Biochemist: The target is a DUF1488 domain-containing protein from Pseudomonadota: MEIKFEKKEAYDINNEGLLFDALVDGEKVTCVATREALWEGLEGDQVLSLQAAFEAGQERIQDAARVLIADGVQRSHGLEDLPQPVVVKRAHIAVV

The starting design is a 93-residue minibinder: GIVERRFRMSRAEFERARDILLNEGETPTFTDLDGNTLTVRIDSDGNRILVADNYEAFGLEAPVRVRNSTVSVEDGNLVLQVDRTRYIFEVVQ

Computed backbone of the complex, before any changes:
């Protein structure tokens, strides 16, 4: 299973986060990185904007999304049954 | 199916809304060329509702309860999707 990511200029009002897309073997999966994941979960420098936080922590957000997608596909018996959006929360990117 | 409704928006209003969306991570107000406004807000019961200062301008009769909503920039337009309806604000000038 190959997963690539694409940026988009979009915000999910209900999940309160920035949307991005994963391409899972060429199929689009909608993901969201919550405000809490971006501003509180990334242990980097202070950032002024939500978009800047996403760009600075992009690798960690994407790694968390890979795990969530892989687990979700296994639990849902295929990509077509994966619940979307895939929500990357603070807990998914916190470092132990 | 998806319903699409198209409106016009000034460049200034588009830039303001886009900045709120991407930098502050908040729901902007969508303002058409005539100054009519559309947005999603939380009512006193905690429900998200689609509200306007002139519902007829947006093809609505009253506030609508929102289950899912997103805001995006698509092909240079600002798009509010509320459930199965897309409110597309095309930038002019």
């Amino acid at each position: 299973m190959e997963i690539k990511f694409e940026k988009k200029e979009a915000y999910d009002i209900n999940n309160e986060g920035l949307l991005f897309d994963a391409l899972v073997d060429g199929e689009k999966v909608t993901c969201v990185a919550t405000r809490e994941a971006l501003w509180e979960g990334l242990e980097g420098d202070q950032v002024l904007s939500l978009q800047a936080a996403f760009e600075a922590g992009q690798e960690r957000i994407q790694d968390a999304a890979r795990v969530l997608i892989a687990d979700g596909v296994q639990r849902s018996h295929g990509l077509e049954d994966l619940p979307q959006p895939v929500v990357v929360k603070r807990a998914h990117i916190a470092v132990v | 199916g998806i319903v699409e409704r198209r409106f016009r928006m000034s460049r200034a209003e588009f830039e303001r809304a886009r900045d709120i969306l991407l930098n502050e991570g908040e729901t902007p107000t969508f303002t058409d060329l005539d100054g009519n406004t559309l947005t999603v807000r939380i009512d006193s019961d905690g429900n998200r509702i689609l509200v306007a200062d002139n519902y007829e301008a947006f093809g609505l009769e009253a506030p609508v309860r929102v289950r899912n909503s997103t805001v995006s920039v698509e092909d240079g337009n600002l798009v509010l999707q509320v459930d199965r309806t897309r409110y597309i604000f095309e930038v002019v000038q």

Where do they meet?

Structural biologist: The binder's fifth strand pairs with the target's backbone at Glu9, Tyr11 and Ile13. Its first helix and the following loop reach target Glu9, Tyr11, Arg35 and Ser49 through Gln51. All structures and binding changes here are computed predictions, not observations. Each step edits the baseline, the best binder so far, and is judged against it.

Biochemist: Does Arg67Leu with Ser72Tyr compromise recognition of the target?

Structural biologist: Yes, predicted recognition suffers. Leu67 keeps the loop's backbone hydrogen bond to target Asn14, and Tyr72, like serine, rests against target Ala10. These contacts don't explain the decline.

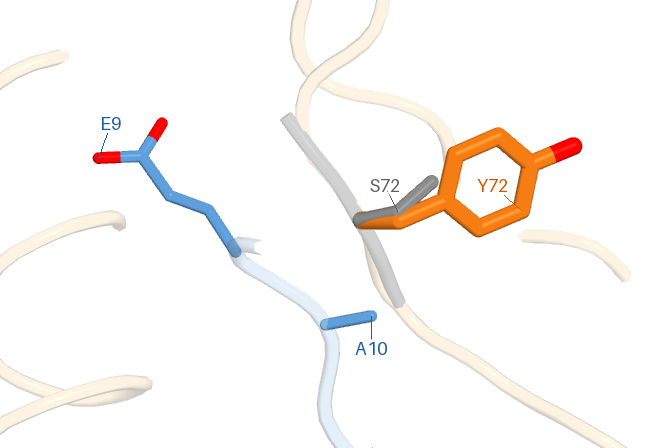
Ser72Tyr beside target Glu9 and Ala10, with the old side chain gray, the new one orange and target residues blue. Dashes in these pictures mark polar contacts in a single prediction; the text goes by what most predictions agree on, which may be fewer bonds.

Biochemist: Does binding survive Glu24Arg and Ser69Ala intact?

Structural biologist: Yes, and it is predicted to improve, so both enter the baseline. In the helix, Arg24 retains a backbone hydrogen bond to target Arg35. On the strand, Ala69 gives up serine's side-chain bond to target Asn14 but keeps its backbone bonds and its packing against target Ile13. The hydroxyl seems dispensable, though the source of the gain is unclear.

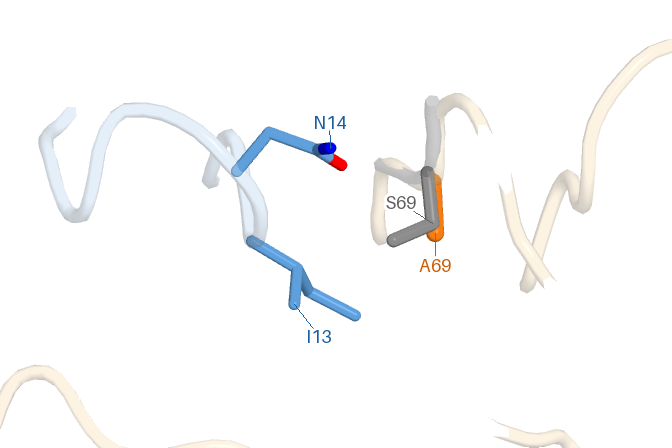
Ser69Ala beside target Ile13 and Asn14.

Biochemist: Rate Arg48Glu with Thr70Ile: helps, hurts, or neutral?

Structural biologist: Hurts, by prediction. These strand positions still touch target Asn14 and Leu19, respectively, but binder Arg67 and Ala69 lose their backbone bonds to that asparagine. Glu48 may be repelled by target Glu16, which pairs with the arginine in the starting design.

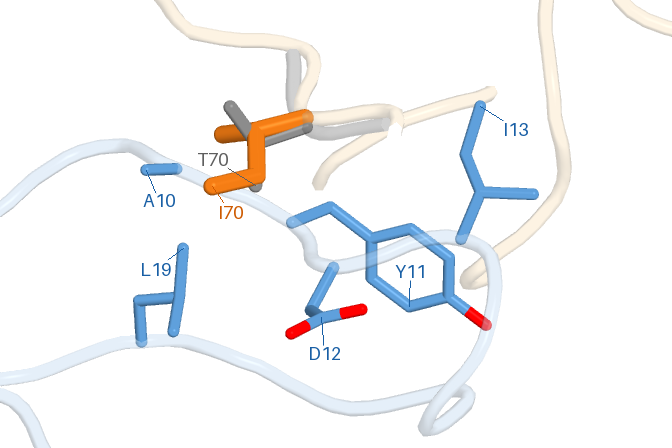
Thr70Ile near target Asp12, Ile13 and Leu19.

Biochemist: Do Arg67Lys and Leu80Glu leave binding unchanged?

Structural biologist: No, computed binding goes down. Lys67 preserves the backbone bond to target Asn14. Position 80, on the sixth strand, still grazes target Ile13, but binder Thr27 loses contact with that isoleucine. A carboxylate may suit this nonpolar neighborhood poorly.

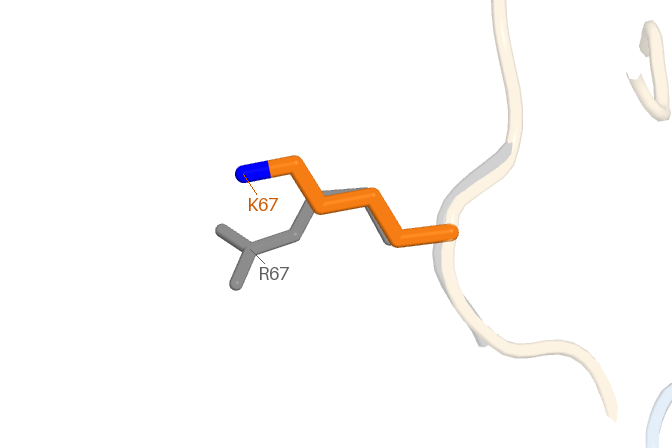
Arg67Lys, with no target residue close enough to draw.

Biochemist: What is the expected outcome of Leu22Phe with Thr27Ile?

Structural biologist: Probably improved binding, and both are carried forward. Leucine's packing reaches only target Glu9, whereas Phe22 spreads from the helix across target Glu9, Ala10, Tyr11 and Leu18, keeping the backbone bond to target Gln51. In the loop, Ile27 meets target Ile13 as threonine does, with a more hydrophobic surface. Either edit could help by burying more nonpolar area.

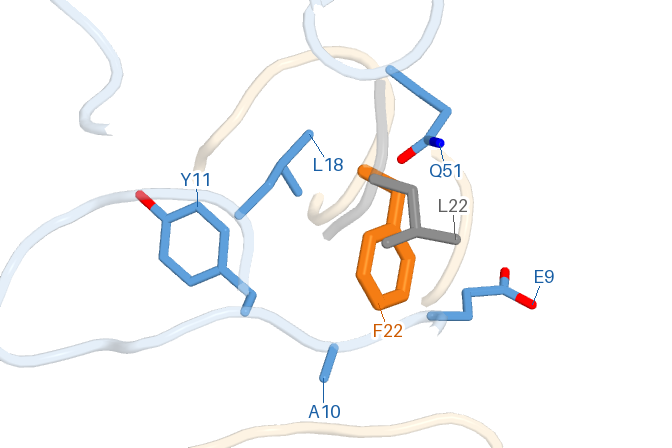
Leu22Phe among target Glu9, Ala10, Tyr11, Leu18 and Gln51.

Biochemist: Do Arg18Tyr and Phe22Ile compromise recognition?

Structural biologist: Yes, severely, in the model. Binder Arg18's salt bridge from the helix to target Glu9 becomes a hydrogen bond from tyrosine. Ile22 leans on target Gln51 and abandons the ring's broad contacts. Losing charge pairing and losing aromatic packing may both contribute.

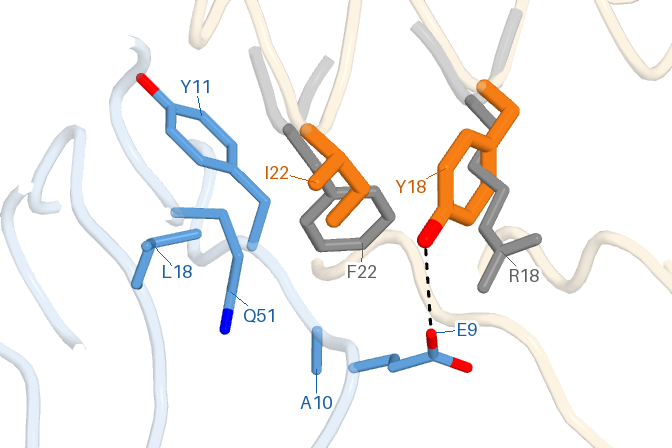
Phe22Ile and Arg18Tyr near target Glu9, Tyr11 and Gln51.

Biochemist: Does binding survive Ile20Met and Ser44Asp intact?

Structural biologist: Yes, predicted binding is about the same, and the baseline stays. Neither helix position 20 nor loop position 44 holds a lasting target contact before or after, which may explain the tolerance, although binder Arg24 loses its bond to target Arg35.

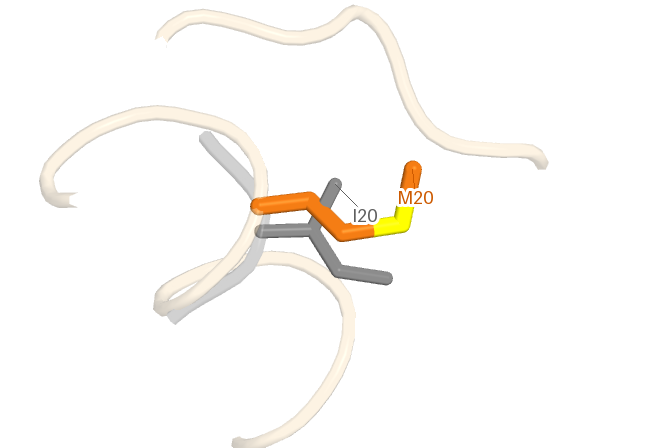
Ile20Met, with no target residue near enough to show.

Biochemist: How do Gly25Ile and Ile27Phe rate: helpful, harmful, or neutral?

Structural biologist: Very harmful to modelled binding. Phe27 still contacts target Ile13, but Ile25 trades glycine's backbone bonds to target Tyr11 and Arg35 for packing against target Trp39. Binder residues 22 through 24 lose their backbone bonds to the target too. Glycine may permit a turn out of the helix that larger residues distort.

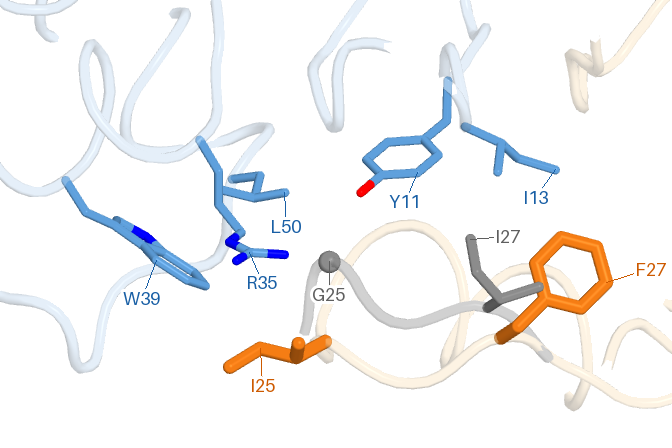
Gly25Ile and Ile27Phe near target Tyr11, Ile13, Arg35 and Trp39.

Biochemist: Do Phe22Pro and Gly25Pro leave binding unchanged?

Structural biologist: No, predicted binding falls steeply. Pro22 holds target Gln51 but lacks the ring's packing. Pro25 touches target Trp39 in place of glycine's bonds, and binder Asn23 and Arg24 lose backbone bonds as well. Proline, rigid and without an amide hydrogen, probably fits this segment badly.

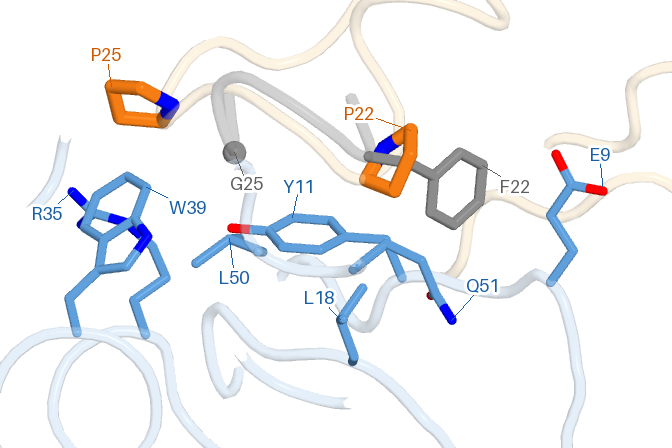
Phe22Pro and Gly25Pro near target Tyr11, Arg35, Trp39 and Gln51.

Biochemist: What should we expect from Arg18Pro with Phe22Asn?

Structural biologist: Greatly diminished binding is expected. The salt bridge to target Glu9 disappears, and small, polar Asn22 shifts to target Leu50 and Gln51. Binder Asn23 lets go of target Ser49 and Leu50. Proline may also disturb the helix itself.

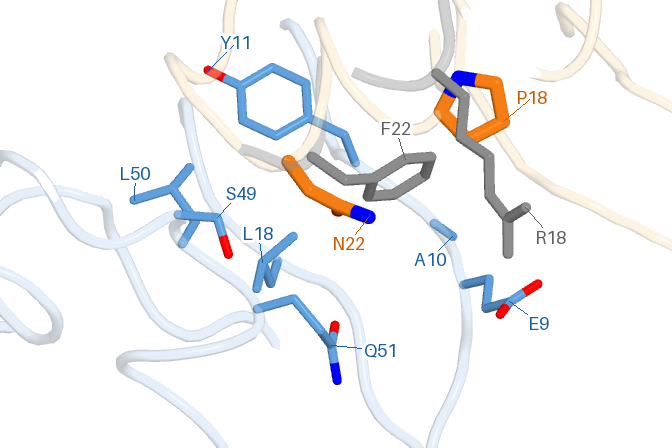
Phe22Asn and Arg18Pro near target Glu9, Ser49, Leu50 and Gln51.

Biochemist: Does Leu21Tyr with Val66Leu compromise recognition?

Structural biologist: Yes, predicted recognition is far poorer. On the helix, Tyr21 adds target Ile13 to leucine's contact with target Tyr11, while binder loop residues Leu66 and Asn68 gain backbone bonds to target Asn14. However, binder Phe22, Arg24 and Ile27 lose contact with target Leu18, Arg35 and Ile13, respectively. The new contacts may displace more useful ones.

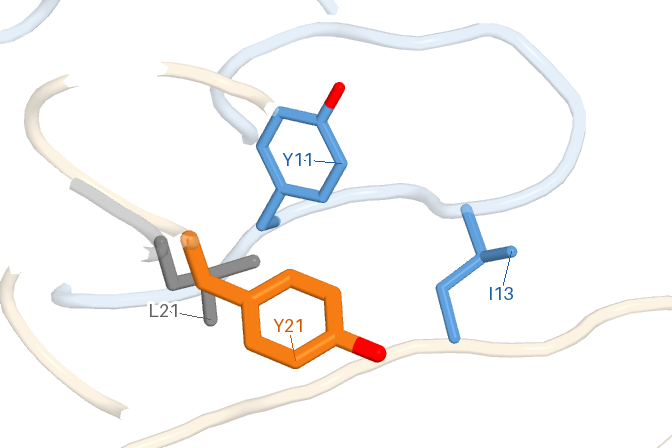
Leu21Tyr beside target Tyr11 and Ile13.

Biochemist: Does binding come through Arg18Glu and Asn68Ser intact?

Structural biologist: No, it is predicted to weaken. Position 68 only brushes target Asn14 either way. Glu18 forfeits the salt bridge to target Glu9, and binder Phe22 slips from target Glu9 and Ala10 toward target Leu50. Repulsion between the glutamates is a plausible cause.

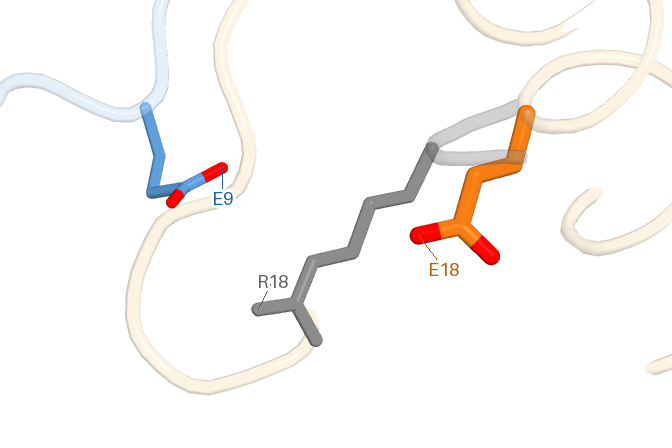
Arg18Glu with target Glu9.

Biochemist: Rate Leu21Phe with Thr70Tyr: helps, hurts, or neutral?

Structural biologist: Roughly neutral in the model, so neither is kept. Phe21 extends beyond target Tyr11 to target Glu9 and Ala10, and Tyr70 touches target Asp12 as well as Leu19. Binder Phe22 loses target Ala10, and binder Asn23 its bond to target Ser49, perhaps offsetting those gains. A ring at 21 can therefore fit, so the earlier Tyr21 result may reflect its hydroxyl or the accompanying Val66Leu.

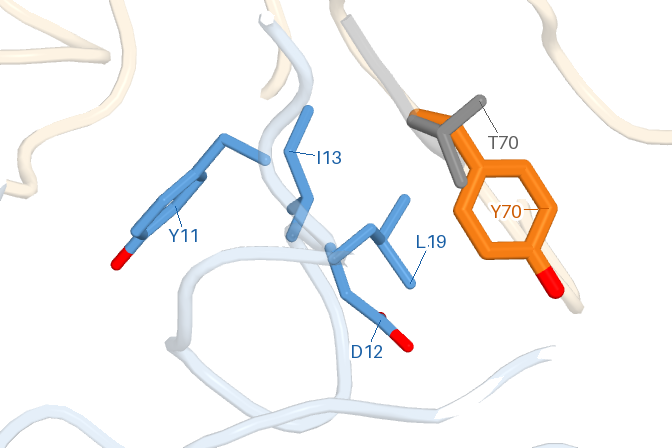
Thr70Tyr near target Tyr11, Asp12, Ile13 and Leu19.

Biochemist: Do Phe22Lys and Glu26Gln leave binding unchanged?

Structural biologist: No, computed binding drops sharply. Loop position 26 remains at the fringe of target Arg35. Lys22 gains a salt bridge with target Glu9 but no longer covers target Ala10, Tyr11 and Leu18, suggesting that a charge pair cannot replace the ring's packing.

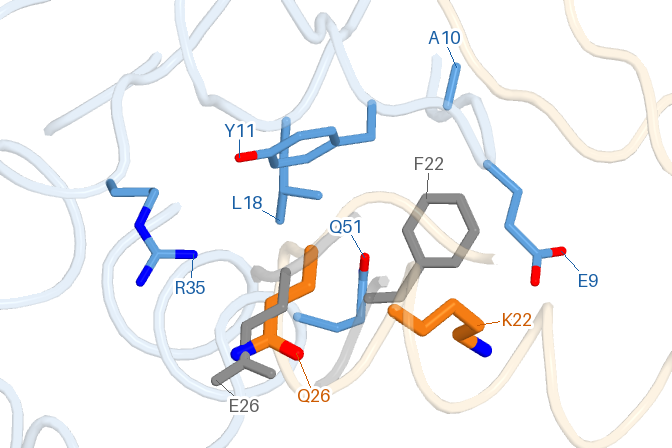
Phe22Lys and Glu26Gln near target Glu9, Tyr11, Leu18 and Arg35.

Biochemist: What is the expected outcome of Gly25Pro with Ala69Phe?

Structural biologist: Much weaker predicted binding. The model cannot place this binder reliably, so its contacts are unknown. In the baseline, both positions make backbone bonds to the target, which proline's rigidity or phenylalanine's bulk might upset.

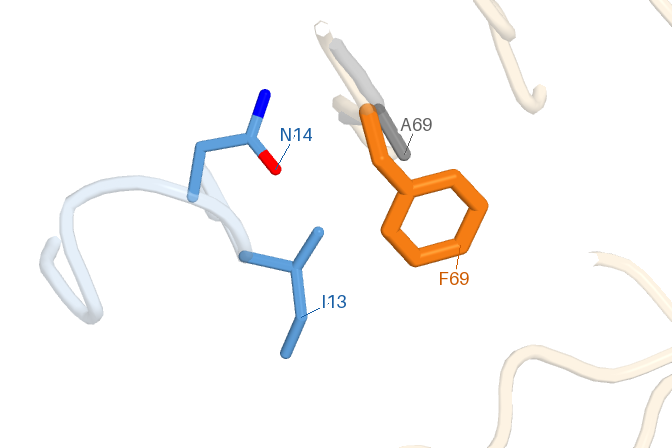
Ala69Phe with target Ile13 and Asn14.

Biochemist: Do Gly25Gln and Ala69Val compromise recognition?

Structural biologist: Yes, the predicted loss is large. Val69 preserves alanine's contacts. Gln25 lies against target Tyr11, Arg35, Trp39 and Leu50, but glycine's backbone bonds vanish, as do bonds from binder Phe22 to target Gln51 and binder Asn23 to target Ser49. Added packing again seems a poor exchange for backbone fit.

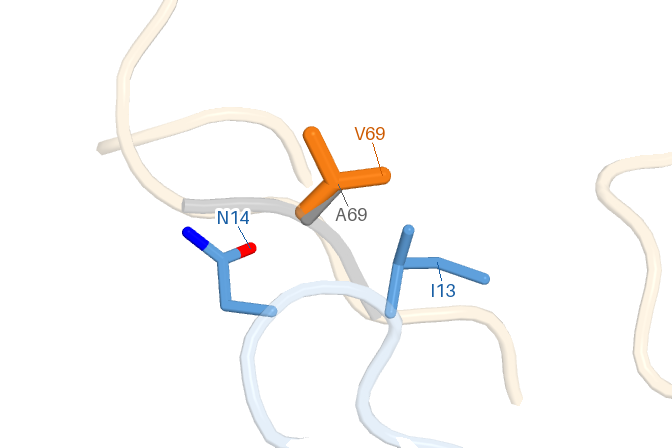
Ala69Val beside target Ile13 and Asn14.

Biochemist: Does binding survive Arg24Tyr and Ala69Met intact?

Structural biologist: Yes, essentially intact by prediction, leaving the baseline in place. Tyr24 keeps the bond to target Arg35, and Met69 those to target Ile13 and Asn14, though binder Val40 and Arg48 lose some packing. Both edited positions bond through the backbone, which may explain their tolerance.

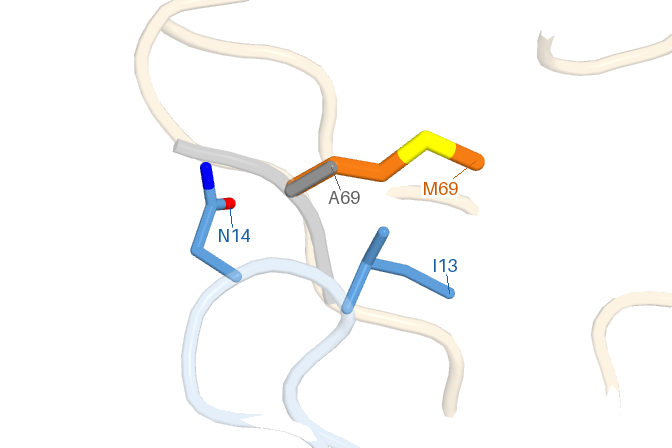
Ala69Met beside target Ile13 and Asn14.

Biochemist: Rate Val40Tyr with Leu80Ala: helps, hurts, or neutral?

Structural biologist: Neutral, as predicted binding goes, so neither is adopted. Tyr40, on the third strand, takes over valine's contact with target Ile13. Ala80 loses leucine's marginal touch there, and binder Arg24 its bond to target Arg35. This edge of the site appears to accept changes in size.

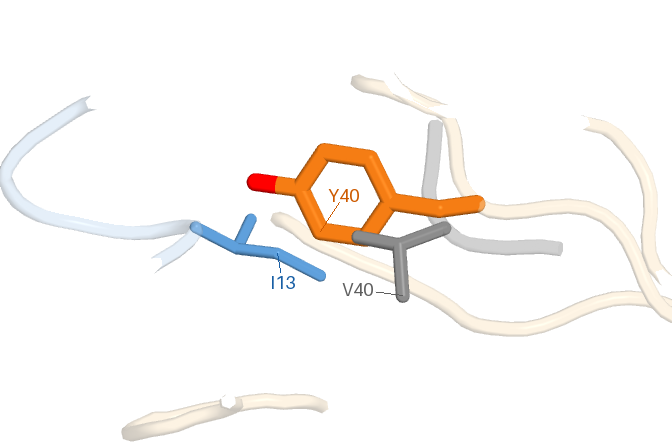
Val40Tyr beside target Ile13.

Biochemist: Which design ranks best overall?

Structural biologist: The one carrying Leu22Phe, Glu24Arg, Thr27Ile and Ser69Ala. Its interface is confidently modelled, and its predicted binding is far better than the starting design's. Its sequence is: GIVERRFRMSRAEFERARDILFNRGEIPTFTDLDGNTLTVRIDSDGNRILVADNYEAFGLEAPVRVRNATVSVEDGNLVLQVDRTRYIFEVVQ

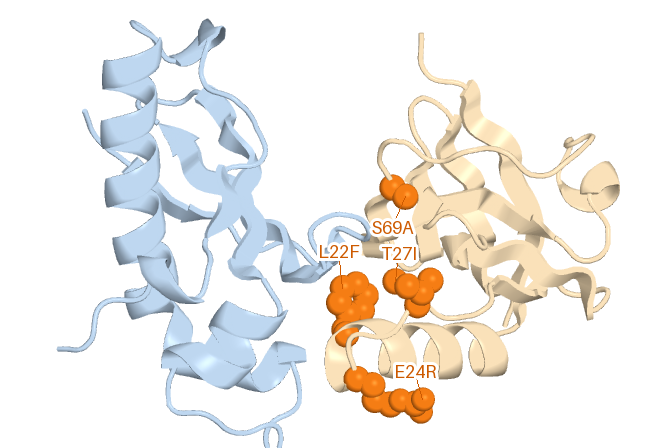
The final complex, with the target pale blue, the binder pale orange and side chains that differ from the start as orange spheres.

Biochemist: What does this target want from a binder?

Structural biologist: Because the edits come in pairs, individual preferences are inferences. The predictions favor a strand whose positions 69, 71 and 73 pair with the backbone of target Ile13, Tyr11 and Glu9, with nonpolar side chains such as binder Ile27 around target Ile13. On the binder's helix, they favor arginine at 18 for target Glu9, leucine or phenylalanine at 21 for target Tyr11, and phenylalanine at 22 reaching target Leu18. Just beyond, they favor glycine at 25 for backbone bonds to target Tyr11 and Arg35.

Binder positions 20, 24, 40 and 44 look more forgiving, and 69 accepts alanine or methionine. The predictions argue against acidic residues at binder positions 18 and 48, which face target glutamates, and most strongly against replacing binder Phe22 or Gly25, even when the replacement makes new contacts.